The site on this target, a type III secretion system SseB-like protein from Micrococcales, poses a problem of mixed chemistry. Arginines and acidic residues lie among aromatic and aliphatic side chains, spread over strands, loops and a short helical stretch. A binder has to cover the nonpolar surface while leaving nearby charges and backbone groups with suitable partners.

Target sequence: MEGTEIAADDAAFRSDSLASALEAQDTVAVALALRNDGVIVPLLDVEGPVQVRVFRRGDADKYMLLLFSSAATYVTMVPEESDHRVLKYDAATLLEFLQQNVGVLEAVWFDVAGPHAMQAAPEDVIAALELPRAE

Starting nanobody (VHH) sequence: QVQLVESGGGLVQPGGSLRLSCAASGFTFGNFYNYWVRQAPGKGPEWLSHMSPKSGNTKYTDSVKGRFTISRDNAKNTLYLQMNSLKPDDTAVYYCVAITTDEDSYYYWGQGTQVTVSS

Computed backbone of the complex, before any changes:
Amino acid sequence: MEGTEIAADDAAFRSDSLASALEAQDTVAVALALRNDGVIVPLLDVEGPVQVRVFRRGDADKYMLLLFSSAATYVTMVPEESDHRVLKYDAATLLEFLQQNVGVLEAVWFDVAGPHAMQAAPEDVIAALELPRAE
Amino acid sequence: QVQLVESGGGLVQPGGSLRLSCAASGFTFGNFYNYWVRQAPGKGPEWLSHMSPKSGNTKYTDSVKGRFTISRDNAKNTLYLQMNSLKPDDTAVYYCVAITTDEDSYYYWGQGTQVTVSS
Repeated sequence: MEGTEIAADDAAFRSDSLASALEAQDTVAVALALRNDGVIVPLLDVEGPVQVRVFRRGDADKYMLLLFSSAATYVTMVPEESDHRVLKYDAATLLEFLQQNVGVLEAVWFDVAGPHAMQAAPEDVIAALELPRAE
Repeated sequence: QVQLVESGGGLVQPGGSLRLSCAASGFTFGNFYNYWVRQAPGKGPEWLSHMSPKSGNTKYTDSVKGRFTISRDNAKNTLYLQMNSLKPDDTAVYYCVAITTDEDSYYYWGQGTQVTVSS
């Protein structure tokens, strides 16, 4: 299985609503964008099954999950990589990943290399994704 | 043993200059993506600049472009941020960050150095 290697400006691999919410630094709007659209998730550049790229704090058993409003904001972080493998996660997929890994995640970052970075606790993202719809 | 230590912060008047340093130990800075990030009180973090490992290419956010310059001295394993034409809005804690996406993806984040721009 070859991952989908996407040009940085591919419209299918971005969330304009997430990008706008991050620019506004509006946590409610970020939660809505995650619930109603999605988020770009970086992948390991390895053979075999698709694996999410998480970043280990060098001397600790804690990890940082880096999420992006677009493939372009990921490319900006690591522009010299030969391949920028990403997927777009919907809310259900993101929630499942967070729930399975919350014990080792110390932070979630959105667009860590800009333009409008935001940090969140993994538990807060989980709570936002679990909110019931209004009746 | 692995550390990033920032220094060079302080109090400066508007229009002034500072040079921040970030000394790395336990790894080679030039093999990592290097970033400067700042965080003002009560605000989210702001990415300012980065330098790529292979090419040494630099990029800047619009708010600092033309005023700030990122550079690296590989012999000293040290990253720098030259900050000119400082404004009160530049008041923040400044962090250096190093990230690799090799097989074992790692990041390192320094403790930060305070910059205060005040008349």

Numbering runs sequentially along each chain and follows no antibody scheme. All structures are computed, and every statement about binding comes from a prediction of the interface rather than a measurement.

In the starting design, CDR1 and CDR2 meet the target segment from M77 to E81. CDR3 runs alongside the target's F55 to G58, pairing backbone to backbone, while framework residues lie against the target's W109 and A113. Every substitution is in the nanobody and is compared with the baseline, the best design up to that point.

Trial 1 makes Y33N in CDR1, and predicted affinity decreases sharply. The tyrosine rests against the target's V78, P79 and E80, and hydrogen-bonds to the backbone of E80 and E81 and to the E81 side chain. With asparagine, the model finds no reliable docking arrangement, so there are no new contacts to compare. A short amide probably cannot supply both the nonpolar surface and the reach of the tyrosine.

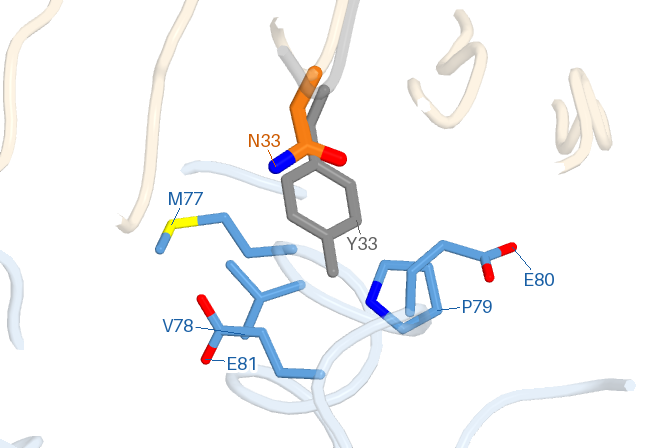
Y33N beside target M77 to E81, with the old side chain in gray, the new one in orange and target residues in blue. Only one of the repeated predictions is pictured each time, with dashes for its possible hydrogen bonds; a bond that most other predictions lack is treated as absent in the text.

Trial 2, S52R in CDR2, has a strongly negative predicted effect. The serine sits against the target's E80, and the arginine variant cannot be placed with confidence. A positive charge beside a glutamate looks complementary, but a position this close to the target may have no room for a long side chain.

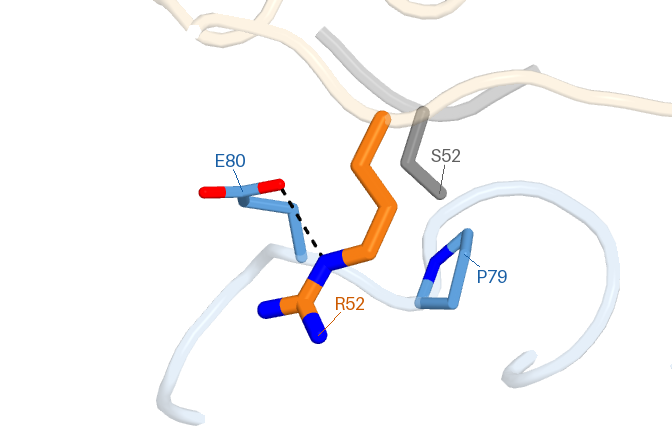
S52R with target P79 and E80.

With Y33D in trial 3, the nanobody is much less likely to bind, by the model. No dependable complex emerges. Like asparagine, aspartate gives up the ring that covers the target's V78 to E80, which is the simplest explanation for both results. It would also bring a negative charge toward the target's E80 and E81.

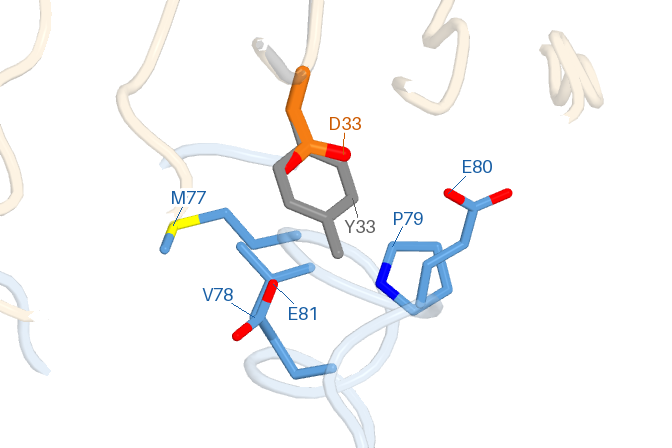
Y33D, laid onto the earlier design's pose, with target M77 to E81.

Trial 4 combines Y35G+K59W, and predicted affinity decreases steeply. In the baseline, Y35 of CDR1 hydrogen-bonds to the backbone of the target's M77, whereas K59 of CDR2 only grazes the target's T76. The variant's placement is uncertain. Glycine removes a hydrogen-bonding side chain and tryptophan adds considerable bulk, but their effects cannot be separated here.

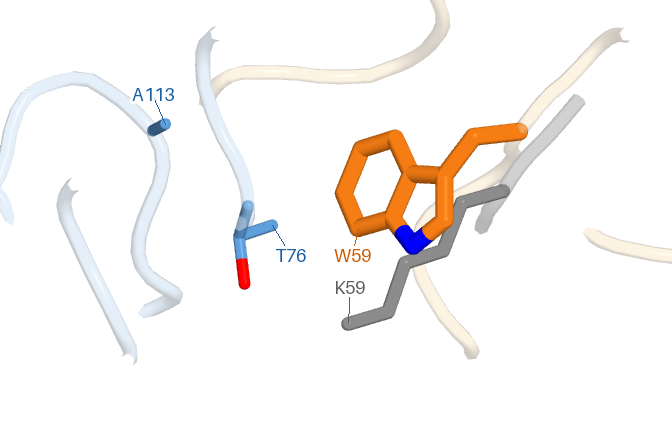
K59W with target T76 and A113.

For I99D+Y106G in trial 5, both in CDR3, the predicted effect is negative and large. I99 makes nonpolar contact with the target's F55 and M77, and Y106 lies against the target's R56 and G58. The model no longer settles on a binding mode. Burying a carboxylate against phenylalanine and methionine should be costly, and glycine may loosen the paired backbone of CDR3, so either change could be responsible.

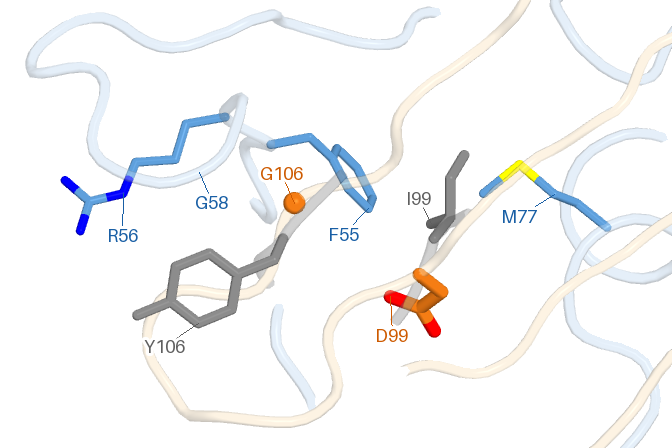
I99D+Y106G with target F55, R56, G58 and M77.

Trial 6 introduces Y35P, and predicted affinity decreases markedly. The variant has no trustworthy pose. Proline, like glycine, cannot replace the tyrosine's hydrogen bond to the backbone of the target's M77, and it may also distort the nanobody's own strand. That both variants fare poorly suggests the tyrosine matters, although neither tests the hydrogen bond alone.

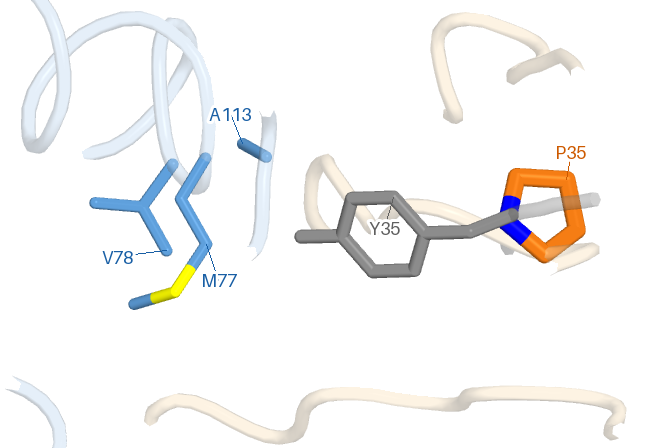
Y35P with target M77, V78 and A113.

Trial 7 pairs K59D+Y106K, and predicted affinity is essentially unchanged. The nanobody's new aspartate, like the lysine it replaces, only brushes the target's T76. K106 keeps contact with the target's G58 and forms a salt bridge with the target's D59, but it also sits near the like-charged R56. Elsewhere, the nanobody's T101 loses its contacts with the target's R53 and F55 and its hydrogen bond to E81. Gains and losses may offset each other, and the starting design remains the baseline.

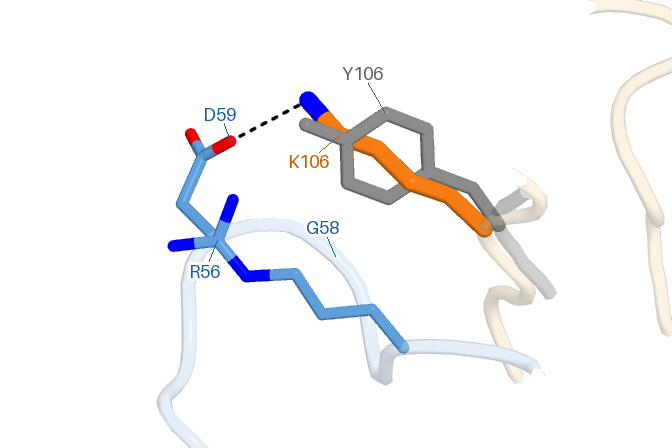
Y106K with target R56, G58 and D59.

In trial 8, K54N in CDR2 leaves the design far less likely to bind, by the model. The lysine lies along the target's E80 and hydrogen-bonds to it through its own backbone. Asparagine could in principle keep that bond, yet the variant does not dock convincingly. The side chain therefore seems to contribute, perhaps through its length or its positive charge near an acidic loop.

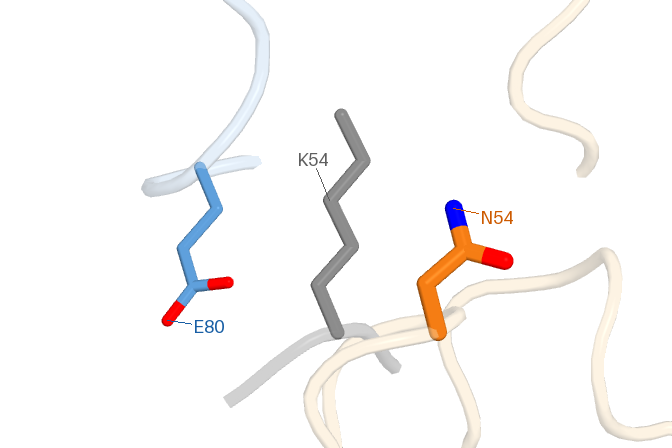
K54N with target E80.

Trial 9 makes S105Y in CDR3, with a strongly negative predicted effect. The serine hydrogen-bonds to the target's R53, touches F55 and pairs its backbone with that of R56. With tyrosine, the complex is poorly defined. Where two backbones approach so closely, a ring may fail to fit and force them apart.

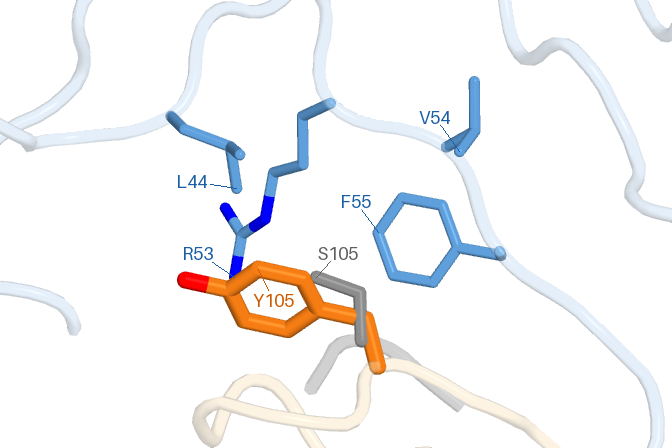
S105Y with target L44, R53, V54 and F55.

Predicted affinity decreases substantially with P53E, the CDR2 substitution of trial 10. The proline has only marginal contact with the target's E80, so little direct interaction is at stake, but the model cannot position the variant reliably. Proline may hold the loop in a shape that presents its neighbors to E80. Repulsion between the glutamates could add to the cost.

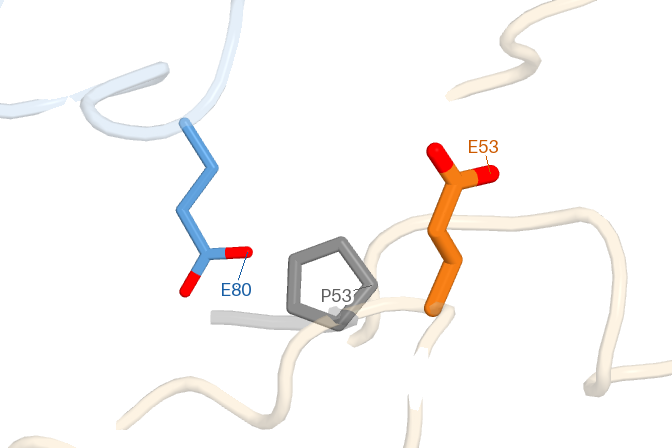
P53E with target E80.

Trial 11 joins K59A+S105F, and the predicted effect is again strongly negative. No credible pose results. Alanine removes only a glancing contact with the target's T76, whereas phenylalanine removes the serine hydroxyl and adds a ring beside the target's R53 and F55. The resemblance to S105Y makes position 105 the likelier cause, though this trial does not isolate it.

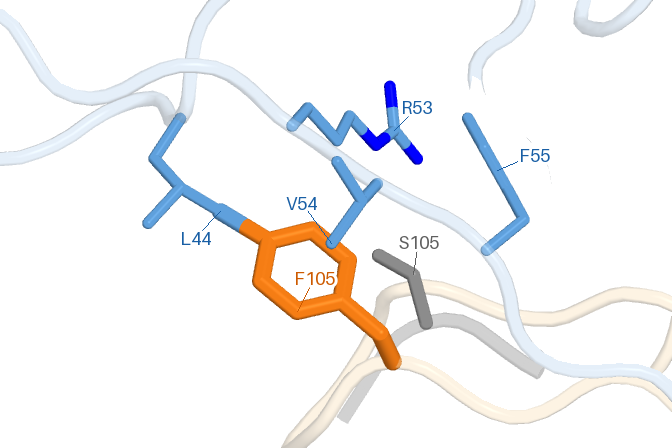
S105F with target L44, R53, V54 and F55.

The S52N+T100V variant of trial 12 is much less likely to bind, by the model. S52 contacts the target's E80, while T100 in CDR3 barely reaches the target's F55. The variant's docking is unresolved. Together with S52R, the result fits a need for a small residue at position 52, but a contribution from the valine cannot be excluded.

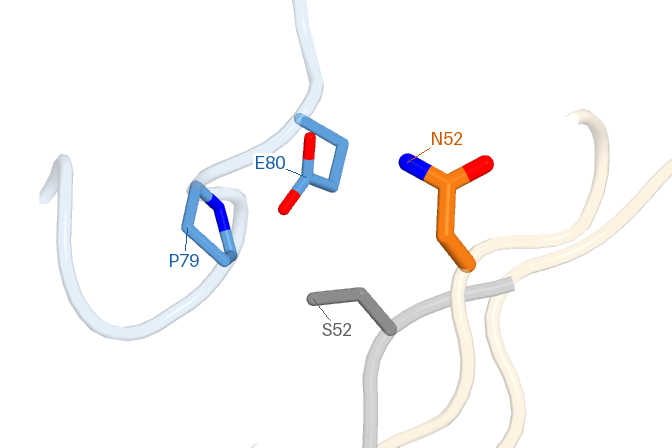
S52N with target P79 and E80.

Trial 13 makes K59L, and predicted affinity increases sharply. Leucine, like lysine, only skims the target's T76, and the contact gained is elsewhere, between the nanobody's Y35 and the target's A113. These contacts do not explain so large an effect. Leucine may help the surrounding surface settle, but the earlier substitutions at position 59 all came with a second change and establish no general preference. K59L is carried forward in the new baseline.

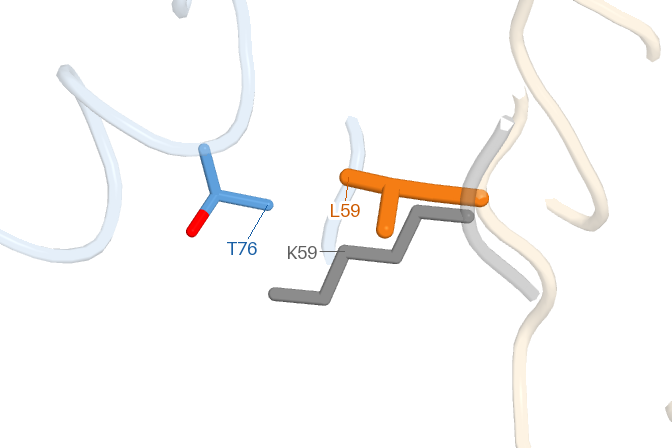
K59L with target T76.

Trial 14 adds Y106R, and the predicted effect is positive. Where the tyrosine lay against the target's R56 and G58, arginine hydrogen-bonds to the G58 backbone and forms a salt bridge with the target's D59, despite the like charge of R56 nearby. The nanobody's Y33 gains contact with the target's E81, and its D102 gains backbone hydrogen bonds to the target's R53 and E81. T101 loses the same contacts as in trial 7.

Lysine at position 106 also reached the target's D59, without a net predicted gain. The additional hydrogen bond to G58 may favor arginine, although lysine was tested alongside K59D and on a different baseline. The baseline now carries K59L+Y106R.

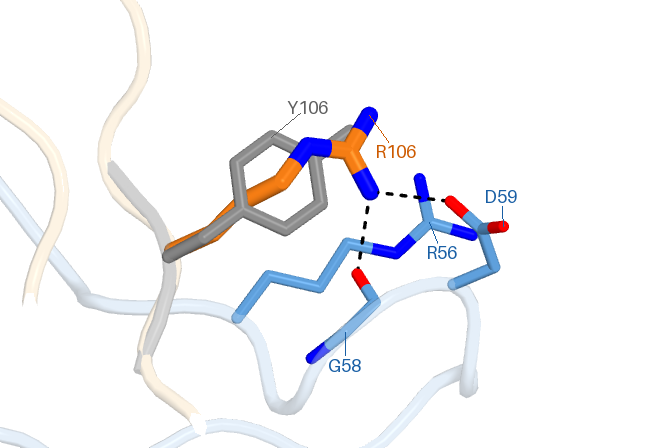
Y106R with target R56, G58 and D59.

With Y107K in trial 15, predicted affinity decreases steeply. This CDR3 tyrosine lies against the target's F55, R56, R57 and M64, hydrogen-bonds to the target's E106, and pairs its backbone with R56 and G58. The lysine variant yields no well-supported complex. A flexible, charged chain is probably a poor replacement for the ring, especially near the target's arginines.

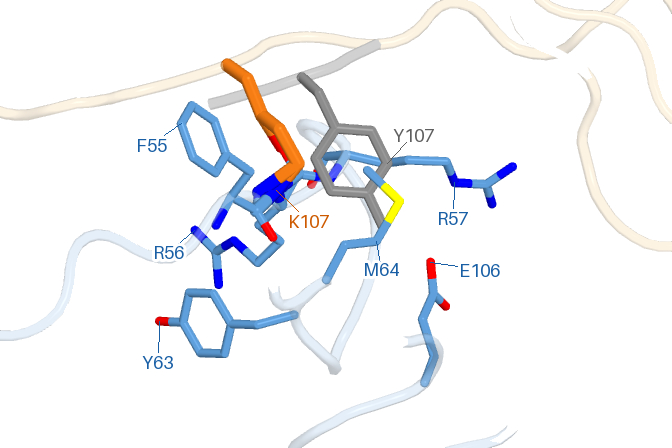
Y107K with target F55, R56, R57, Y63, M64 and E106.

Trial 16 makes P53T, and the predicted effect is strongly negative. The proline hardly meets the target's E80, whereas threonine hydrogen-bonds to it through both backbone and side chain, and the nanobody's S52 gains a hydrogen bond to it too. The contacts thus do not account for the outcome. As with P53E, losing the proline's restraint on the loop is a plausible cause, and added hydrogen bonds need not mean better predicted binding.

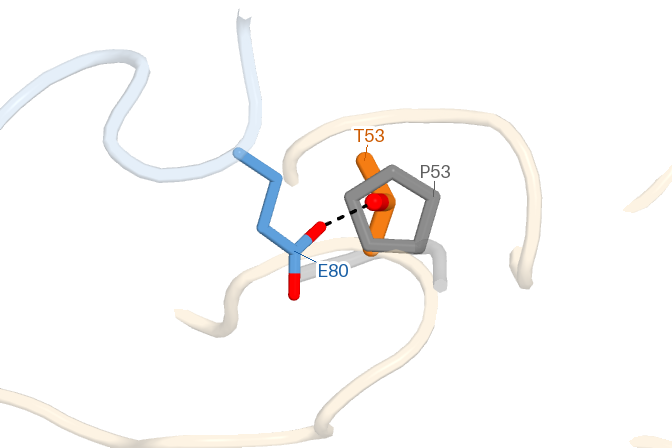
P53T with target E80.

In trial 17, Y107L makes the design less likely to bind, by the model. Leucine preserves the backbone pairing with the target's R56 and G58 and the contact with M64. It loses the packing against F55, R56 and R57 and the hydrogen bond to the target's E106. The decline is milder than with lysine, suggesting that a nonpolar side chain does part of the job and that the ring and hydroxyl supply the rest.

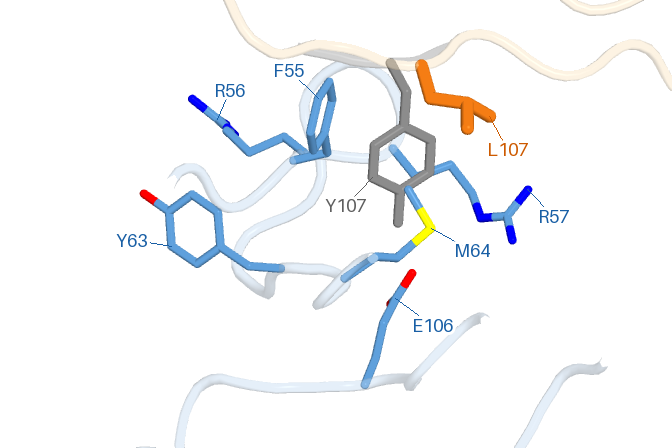
Y107L with target F55, R56, R57, Y63, M64 and E106.

Trial 18 combines T100S+T101V in CDR3, and predicted affinity increases. Position 100 stays peripheral, trading a faint contact with the target's R53 for one with F55. T101 only skirts the target's R53 and E81 in the baseline, but valine nestles against R53, V78 and E81 and hydrogen-bonds to R53 through its backbone. The nanobody's Y35 also gains packing against the target's M77. Its D102 loses hydrogen bonds to the target's E81 and S82, but escapes the like charge of E81. Closer nonpolar packing at position 101 is a reasonable explanation, though neither substitution is tested alone, and both are kept.

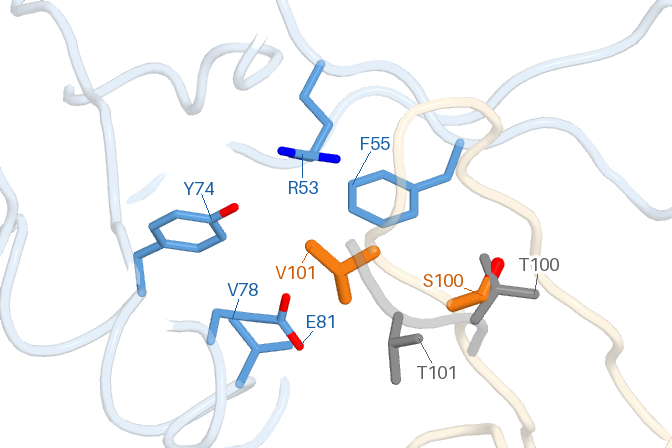
T100S+T101V with target R53, F55, Y74, V78 and E81.

The best design overall carries K59L+T100S+T101V+Y106R. Its interface is modelled with confidence, and its predicted affinity is far higher than that of the starting design.

Final nanobody sequence: QVQLVESGGGLVQPGGSLRLSCAASGFTFGNFYNYWVRQAPGKGPEWLSHMSPKSGNTLYTDSVKGRFTISRDNAKNTLYLQMNSLKPDDTAVYYCVAISVDEDSRYYWGQGTQVTVSS

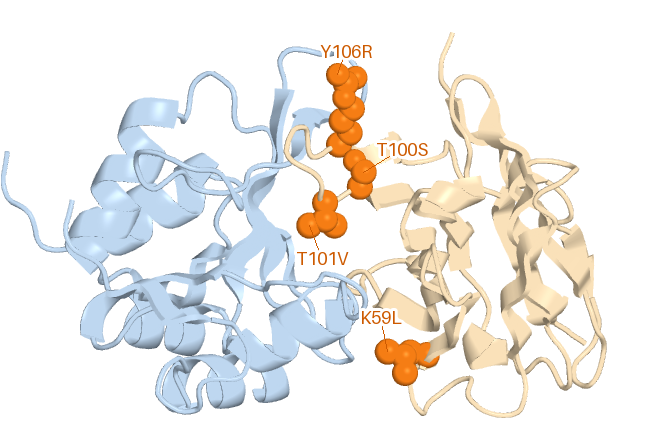
The whole final complex, with the target in pale blue, the nanobody in pale orange and the side chains that differ from the start as orange spheres.

For this target, the predictions favor a binder that engages both the F55 to G58 stretch and the M77 to E81 segment. Along the first, they favor a backbone-paired CDR3 with a small polar residue at 105, an arginine at 106 that reaches the target's D59, and a tyrosine at 107 for broad packing and a hydrogen bond. Along the second, they favor tyrosines at nanobody positions 33 and 35 and a CDR2 that keeps S52, P53 and K54 around the target's E80. Between the two, nonpolar I99 and V101 appear to suit the target's F55, M77 and V78, though neither is tested in isolation. Leucine is favored at nanobody position 59, for reasons the contacts leave unclear.

The predictions disfavor replacing the tyrosines at 33, 35 and 107, enlarging positions 52 or 105, and exchanging P53 or K54. They also caution against choosing a substitution only because it offers an opposite charge or an extra hydrogen bond, since room for the side chain and the shape of its loop appear to matter at least as much.